Learning what a minibinder needs to fit ribonuclease VapC

The target is the bacterial ribonuclease VapC: MILVDSSVWIDYFRGTATVQTEKLDGLLGREPLAIGDLILAEVLQGFASDRDFRQAQKLLDSLEVIDLGGRDIAIKAAKNFRALRALGITVRKTIDTIIATRCIESGYTLLHCDRDFEPFVAYLGLRSAVQGI

The starting minibinder has 92 residues: SKEEIKKIAELYKKFKNSNHSGAIPKKFIPKMMLQIVFQAVLKAEKEGELVDYNEPVDEEDPDLREMLILLQKLNPKYLKKIVKTFEDIVNA

Predicted structure:
């Protein structure tokens, strides 16, 4: 199962050609895809038009919507943040820690373009859909 | 079931032939329609609910061809849900 991060969805909707949006384009119809509940919120909030919002909602709701948070994941995300800080690495966004921790604990591969995920790949067992990028 | 598959193909073609405007790229919607069908087949397989309806597919659009092949693996429970989802997408 591949979970797609917000920035990849946003770039795809804008028509931006990146390694990650081209990967997403090739996965559609070929691989199981998930979207996180908080990722869904972050993507949908970017649509100013009610029509575009409703259309995006119908399309993305049709994917597997994953609960990213919850008490158990929140605690594990905090532990992961502290583990990286002990290595001299501070993750700037709590949502990135939660996303990474859900993927580690549930066995999802993450499609992302944010370098803040690289320490989770390097030290905490996060699997990335596009290696080294 | 044959009527439901025909309706799904009609909705796909209706969108492909429409004028599309807005923030969502036109190309995304047909790809998501295929993804929806693909994930329904994976769910039906996991539940042991696949069927074996193997009618020849005569469509030039490769994504529509793949969609029709996948739809033949689905019982009416899944097909009815897909019709509703596609109607909502096309008529949004």
């Amino acid at each position: 199962m591949i979970l797609v991060d917000s920035s990849v969805w946003i770039d795809y909707f804008r028509g931006t050609a990146t390694v990650q949006t081209e990967k997403l384009d090739g996965l559609l119809g070929r691989e199981p895809l998930a979207i996180g509940d908080l990722i869904l919120a972050e993507v949908l909030q970017g649509f100013a038009s009610d029509r575009d919002f409703r259309q995006a909602q119908k399309l993305l709701d049709s994917l597997e919507v994953i609960d990213l948070g919850g008490r158990d994941i929140a605690i594990k995300a905090a532990k992961n943040f502290r583990a990286l800080r002990a290595l001299g690495i501070t993750v700037r966004k709590t949502i990135d820690t939660i996303i990474a921790t859900r993927c580690i604990e549930s066995g999802y591969t993450l499609l992302h373009c944010d370098r803040d995920f690289e320490p989770f790949v390097a030290y905490l067992g996060l699997r990335s859909a596009v290696q080294g990028i | 079931s044959k009527e439901e598959i025909k309706k799904i193909a009609e909705l796909y073609k209706k969108f492909k032939n429409s004028n599309h405007s807005g923030a969502i790229p036109k190309k995304f919607i047909p790809k998501m329609m295929l993804q929806i069908v693909f994930q329904a087949v994976l769910k039906a397989e996991k539940e042991g609910e696949l069927v074996d309806y193997n009618e020849p597919v005569d469509e030039e659009d490769p994504d529509l061809r793949e969609m029709l092949i996948l739809l033949q693996k689905l019982n009416p429970k899944y097909l009815k849900k897909i019709v509703k989802t596609f109607e909502d997408i096309v008529n949004a």

The site centers on a hydrophobic patch formed by target W9, Y12, F13, L28, F47 and L59. Around it lie polar target residues, including D25, D52, Q55 and K58, and a target loop from G29 to L33 that offers backbone hydrogen bonds. The binder covers this surface with its second helix and the loop before it, helped by its C-terminal end.

All structures and binding verdicts here come from computation, not experiment. Each design mutates the running best, initially the starting sequence. Residues belong to the binder unless marked as the target's.

What does K27H + K31H + F38K do in helix 2?

Result: The predicted effect is negative. H27 gains hydrogen bonds to target Y12 and D25, but H31 lacks the salt bridge from K31 to target D25. F38 lies along target G29 to P32, whereas K38 reaches only target G29. These losses probably outweigh the new bonds.

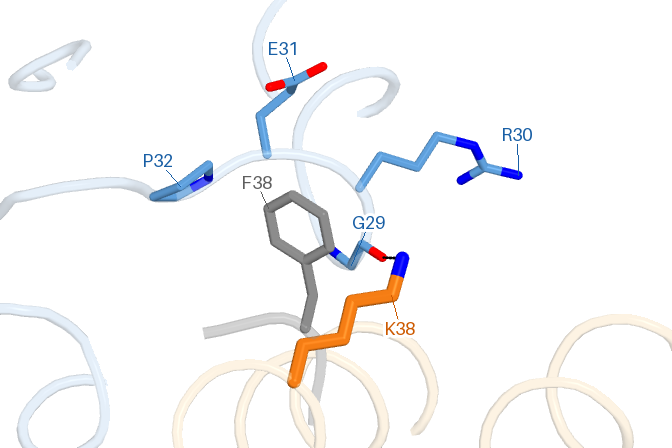
F38K is shown with the old side chain gray, the new one orange and target G29 to P32 blue. In every panel, a dashed line is a polar contact in that particular model; the description keeps to bonds found in a majority of the models.

How does G22Y + Q35W + Q39I fare across the loop and helix 2?

Result: It is computed to be strongly unfavorable. The binder can no longer be placed reliably, so there are no new contacts to read. Q35 normally hydrogen-bonds to the backbone of target G29 and E31, an arrangement that bulky tryptophan may disrupt.

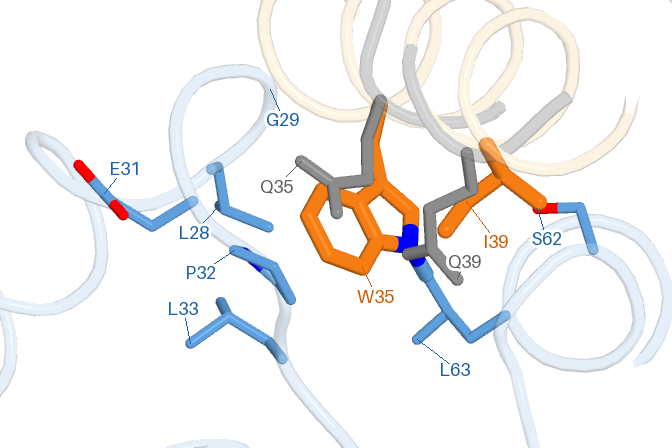
Q35W + Q39I appears beside target G29, E31, L33 and L63.

What follows from F28D + Q35R + A92V, in helix 2 and at the C-terminus?

Result: The predicted effect is strongly negative, and no dependable binding geometry emerges. F28 normally rests against target W9, Y12, F13, L28 and L59. Burying aspartate there would probably be costly, because a charge must give up its surrounding water, although replacing Q35 may also matter.

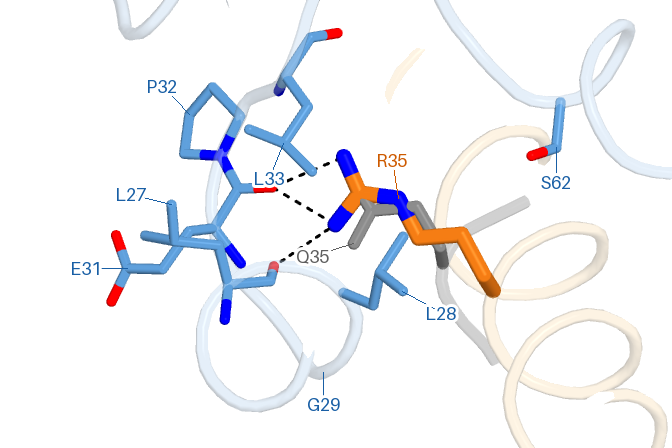
Q35R is drawn with target L28, G29, E31 and L33.

Does I24V + F28Y + L34K, in the loop and helix 2, help or hurt?

Result: The combination is computed to be unfavorable. The shorter V24 keeps target F13 and F47 but loses target Q55, A56 and L59. Y28 meets only target Y12 and G15, leaving much of the hydrophobic patch, and K34 brings positive charge near target R30. Reduced burial and repulsion are plausible causes.

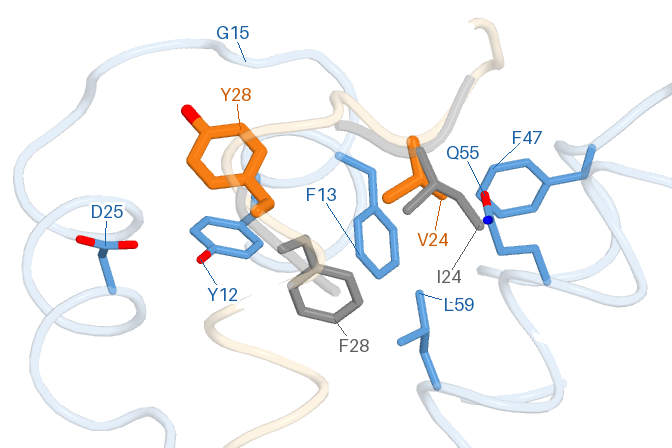
I24V + F28Y is shown with target Y12, F13, G15, F47 and L59.

How does the same stretch respond to H20F + K31Y + Q35M?

Result: The predicted effect is sharply negative. With no trustworthy model of the complex, the cause is uncertain. Tyrosine cannot reproduce the salt bridge from K31 to target D25, and methionine lacks the amide through which Q35 bonds to the target backbone.

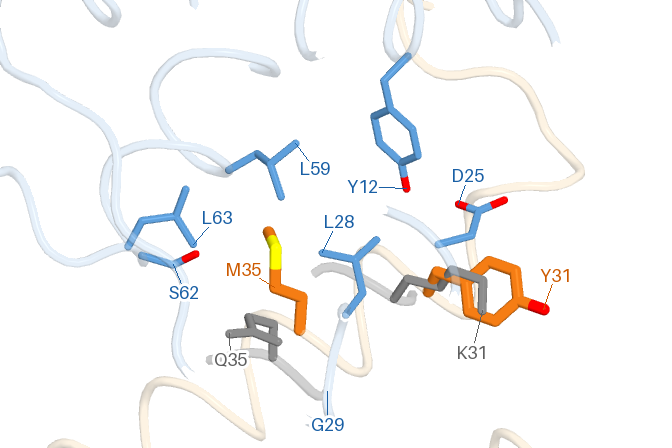
K31Y + Q35M appears with target Y12, D25, L28 and G29.

What happens with K31E + M32L + D88N, in helices 2 and 4?

Result: This design is computed to be highly unfavorable. E31 hydrogen-bonds to target Y12 but sets a negative charge beside target D25, and neutral N88 gives up the salt bridge to target K58. L32 keeps target L59 while trading target L63 for F13. Poorer charge pairing likely contributes.

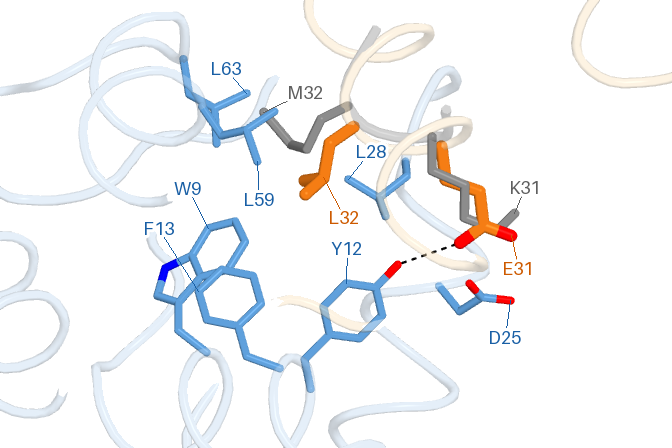
K31E + M32L is drawn with target Y12, F13, D25 and L59.

Where does I24W + F28T + A92G lead, changing the loop, helix 2 and the C-terminus?

Result: The predicted effect is positive, and this becomes the running best. W24 retains the contacts of isoleucine and adds hydrogen bonds to target D52 and Q55, while the backbone of G92 bonds to target R54. These gains appear to offset the smaller T28, which touches only target Y12 and F13, and the loss of A23's hold on target F47 and D52. No single mutation can take the credit.

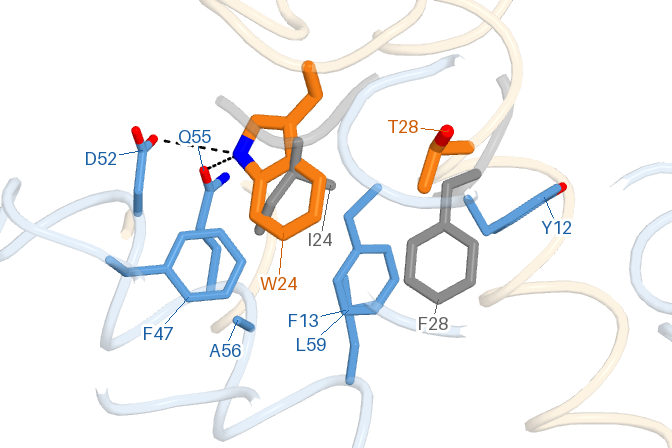
I24W + F28T is shown among target Y12, F13, F47, D52 and Q55.

On this new background, what does I36L + F38W + L42K do in helix 2?

Result: It is computed to be unfavorable. L36 and W38 keep their predecessors' partners, but K42 leaves target P32, whose nonpolar ring probably suits leucine better. Q35 and Q39 also lose hydrogen bonds to the backbone of target E31 and L33, respectively.

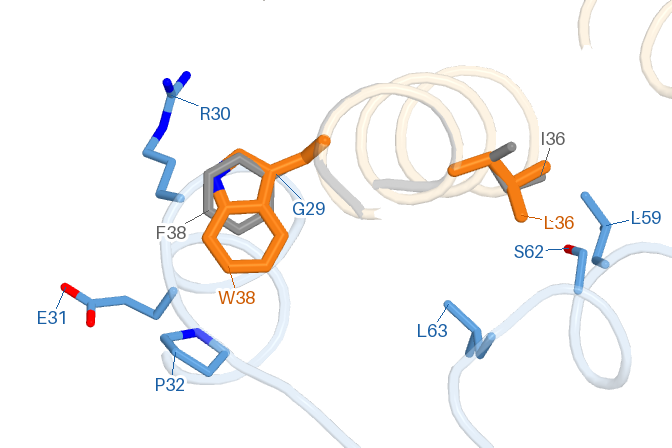
I36L + F38W appears beside target G29 to P32 and S62.

How does Q35K + F38Y + E66W play out in helices 2 and 3?

Result: The predicted effect is strongly negative. Y38 preserves the contacts along the target loop, and W66 adds a bond to the backbone of target G29. However, K35 lacks glutamine's hydrogen bonds to target G29 and E31, and Q39 loses its bond to target L33, suggesting that this network matters.

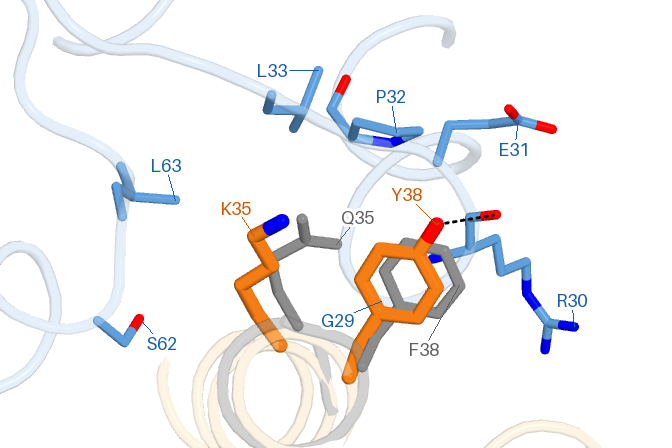
Q35K + F38Y is drawn with target G29 to L33 and L63.

What comes of F15L + Q39G + L42I, in helices 1 and 2?

Result: The computed outcome is unfavorable. Position 15 only grazes target Q55 either way. G39 abandons target L33 and L63, and I42 no longer holds target P32. Glycine also tends to destabilize helices, which may explain why I29 and K31 lose contacts too.

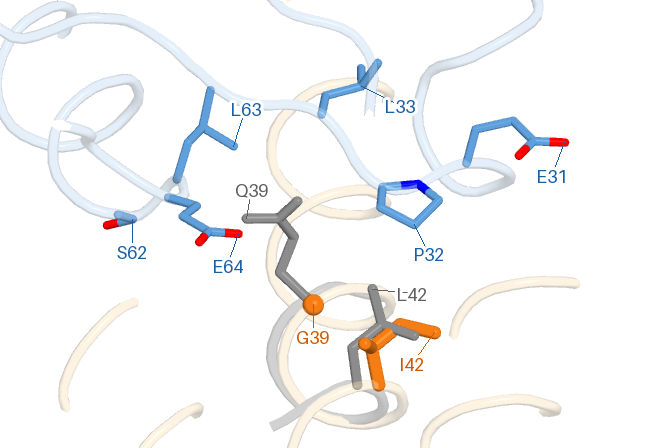
Q39G + L42I is shown near target P32, L33 and L63.

How does helix 2 take K27R + T28M + F38Q?

Result: The predicted effect is markedly negative. R27 keeps the salt bridge to target D25, and M28 meets the same target residues as threonine. Q38, however, retains only target G29 from the stretch that phenylalanine covers, and W24 loses target F47. Reduced aromatic packing is a likely contributor.

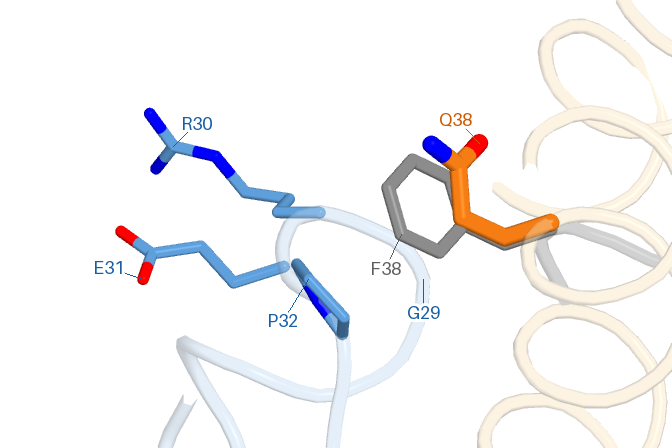
F38Q appears alongside target G29, R30, E31 and P32.

What is the effect of P25Y + Q35I + F38Y in the loop and helix 2?

Result: It is computed to be very unfavorable. P25 sits against target F13, R14 and G15, whereas Y25 bonds to target D52 and Q55. I35 loses glutamine's bonds to the target backbone, and Y38 now touches only target L28 and G29. So many changed partners suggest that the binder has shifted.

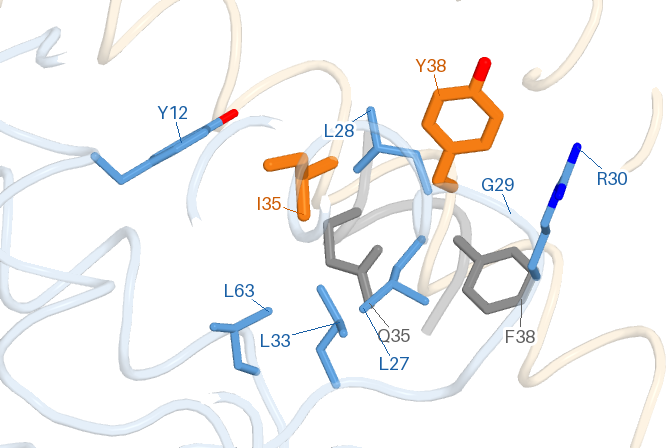
Q35I + F38Y is drawn with target Y12, L28, G29 and R30.

Does T28R + Q35K + G92A, in helix 2 and at the C-terminus, help or hurt?

Result: The predicted effect is strongly negative. R28 gains a bond to the backbone of target Y12, and K35 bonds to target L28 and E31 instead of G29 and E31. Meanwhile A92 loses the bond to target R54, and K27 its salt bridge to target D25. These mixed changes do not single out a cause.

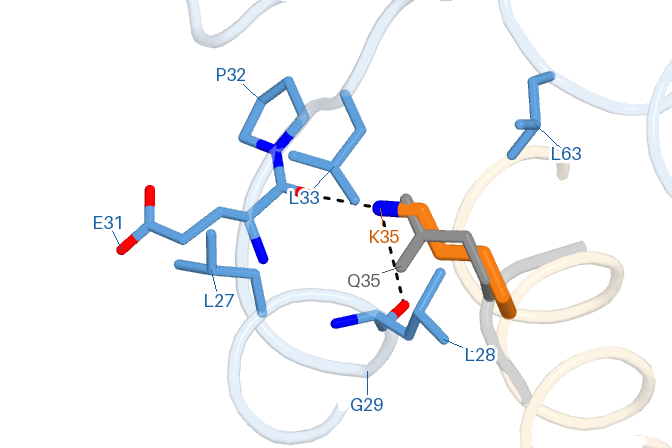
Q35K is shown with target L28, E31, L33 and L63.

What does W24I + T28R + F38Y bring to the loop and helix 2?

Result: It is computed to be favorable and becomes the running best. Unlike threonine, R28 forms a salt bridge with target D25 and hydrogen bonds with the backbone of target Y12 and T16. Its long, positively charged side chain seems suited to this polar rim. I24 gives up tryptophan's hydrogen bonds, but A23 regains target F47 and D52, and Y38 covers the same loop as phenylalanine. R28 and Y38 also occur in unfavorable designs that replace Q35, so context appears to matter.

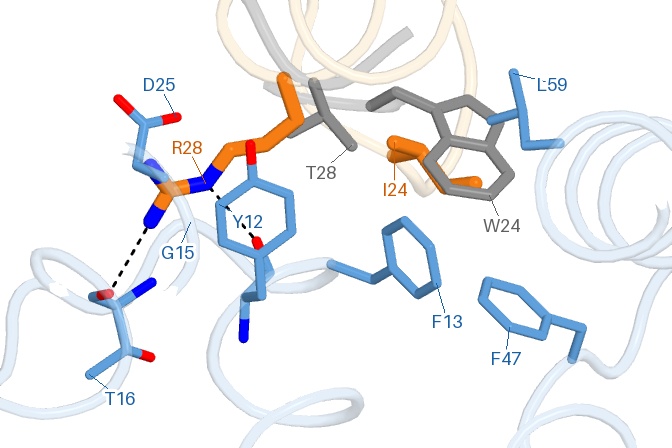
W24I + T28R appears among target Y12, F13, T16, D25 and F47.

From there, how does R28M + I36T + Y38H fare in helix 2?

Result: The predicted effect is heavily negative. M28 touches target W9, Y12 and F13 but forfeits arginine's hydrogen bonds and salt bridge. H38 loses target E31 and P32. New bonds from T36 to target S62 and from H38 to target G29 apparently cannot compensate.

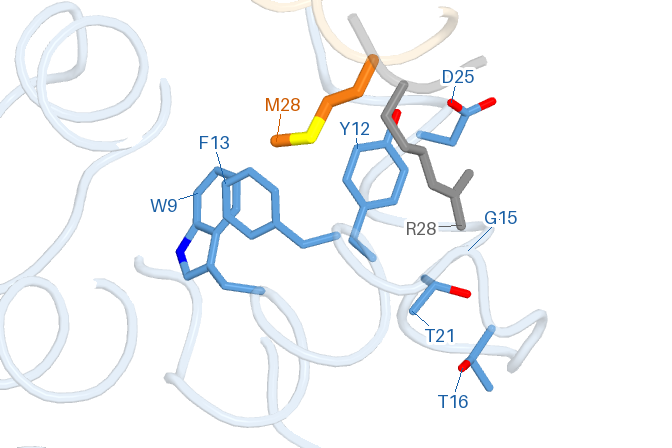
R28M is drawn with target W9, Y12, F13, T16 and D25.

What happens with K43Q + I69K + G92A, in helix 2, helix 3 and the C-terminus?

Result: The predicted effect is about neutral, and the running best stays. Positions 43 and 69 have no lasting contact with the target before or after, and A92 merely brushes target R51 and Q55. Their peripheral location probably explains the tolerance.

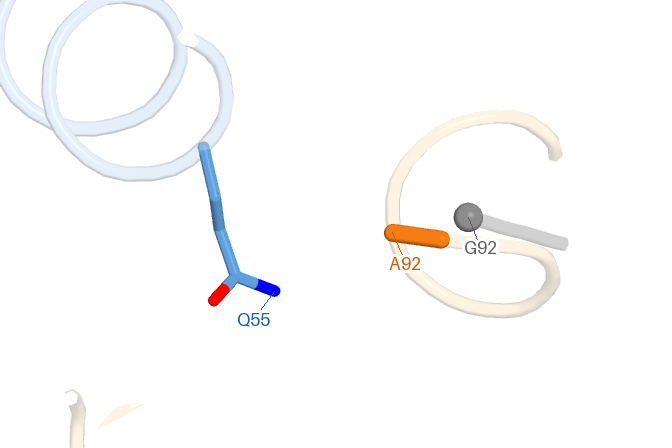
G92A is shown beside target Q55.

How does helix 2 respond to R28L + M32L + I36P?

Result: This set is computed to be strongly unfavorable. L28 rests on target Y12 and F13 without arginine's polar bonds, and L32 loses methionine's contact with target W9. P36 still meets target S62, but proline lacks a backbone hydrogen-bond donor and may distort the helix.

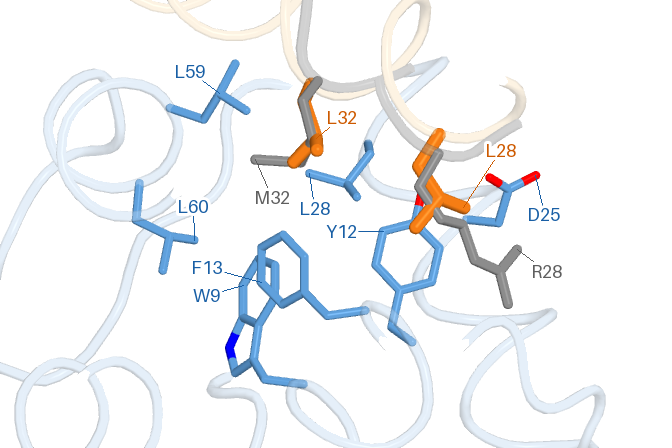
R28L + M32L appears with target W9, Y12, F13, D25 and L59.

What follows from S21T + A23I + I29K, in the loop and helix 2?

Result: The predicted effect is negative. I23 keeps target F47 but loses alanine's packing and backbone hydrogen bond with target D52, perhaps because the larger side chain displaces the loop. T21 only skims target D52, and K29 gives up isoleucine's light contact with target Q55 and L59.

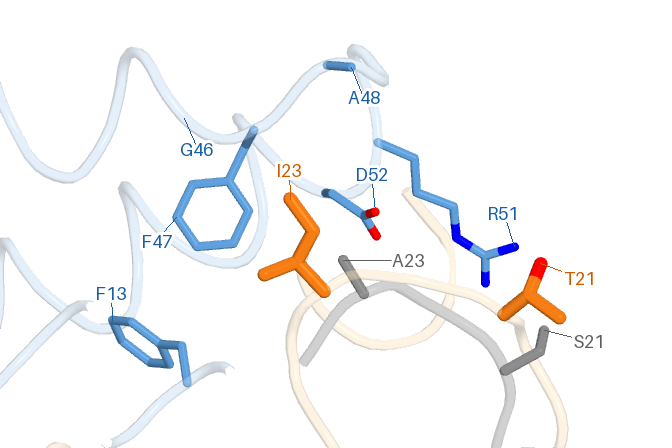
S21T + A23I is drawn near target F47, R51 and D52.

Where does I24N + M32F + Y38Q take the loop and helix 2?

Result: The computed effect is unfavorable. F32 keeps methionine's partners and adds target L60, but polar N24 loses isoleucine's close fit against target F13, F47 and A56. Q38 reaches only target G29, and A23 releases target F47 and D52. These losses could mask any benefit from F32.

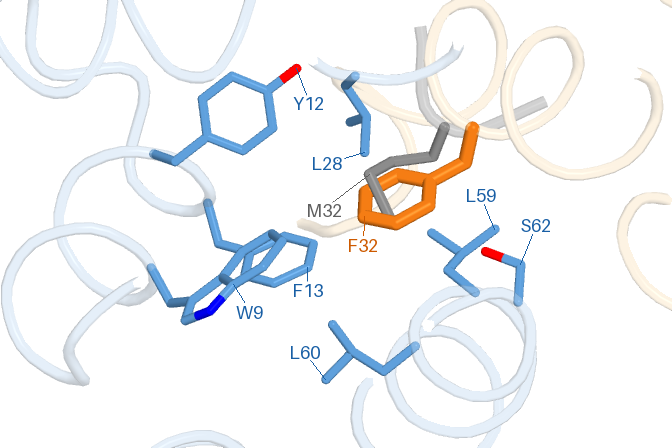
M32F is shown among target W9, F13, L28, L59 and L60.

The best design overall comes from I24W + F28T + A92G followed by W24I + T28R + F38Y. Position 24 returns to isoleucine, leaving F28R + F38Y + A92G as the net change. The design is computed to be far more favorable than the start, and its interface is modelled with confidence.

Its sequence is: SKEEIKKIAELYKKFKNSNHSGAIPKKRIPKMMLQIVYQAVLKAEKEGELVDYNEPVDEEDPDLREMLILLQKLNPKYLKKIVKTFEDIVNG

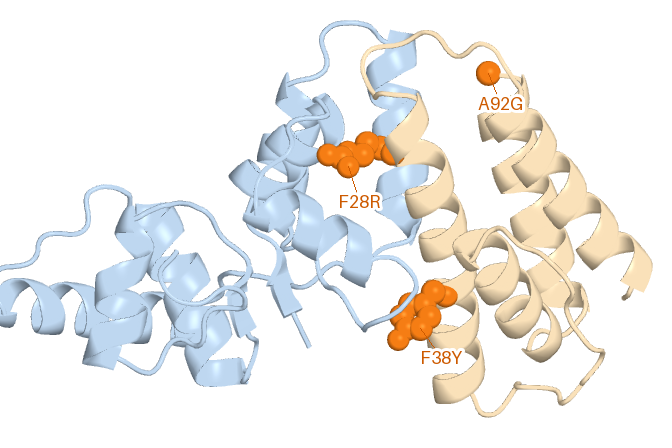
The whole final complex shows the target in pale blue, the binder in pale orange and side chains that differ from the start as orange spheres.

For this target, the predictions favor a hydrophobic center with well-matched polar edges. Position 24 suits isoleucine or tryptophan against target F13 and F47, flanked by a small A23 and by P25. M32 covers target W9, F13, L28 and L59. At the rim, the preferred arrangement has R28 bonding to the target backbone and joining K31 in pairing with target D25.

Along the target loop, the predictions favor glutamine at 35, phenylalanine or tyrosine at 38, and retaining Q39 and L42. Every design that replaces Q35 is computed to be strongly unfavorable, although each carries other mutations too. With the same caution, the predictions argue against acidic residues at 28 or 31, valine or asparagine at 24, lysine, glutamine or histidine at 38, and proline or glycine on the contact face of helix 2.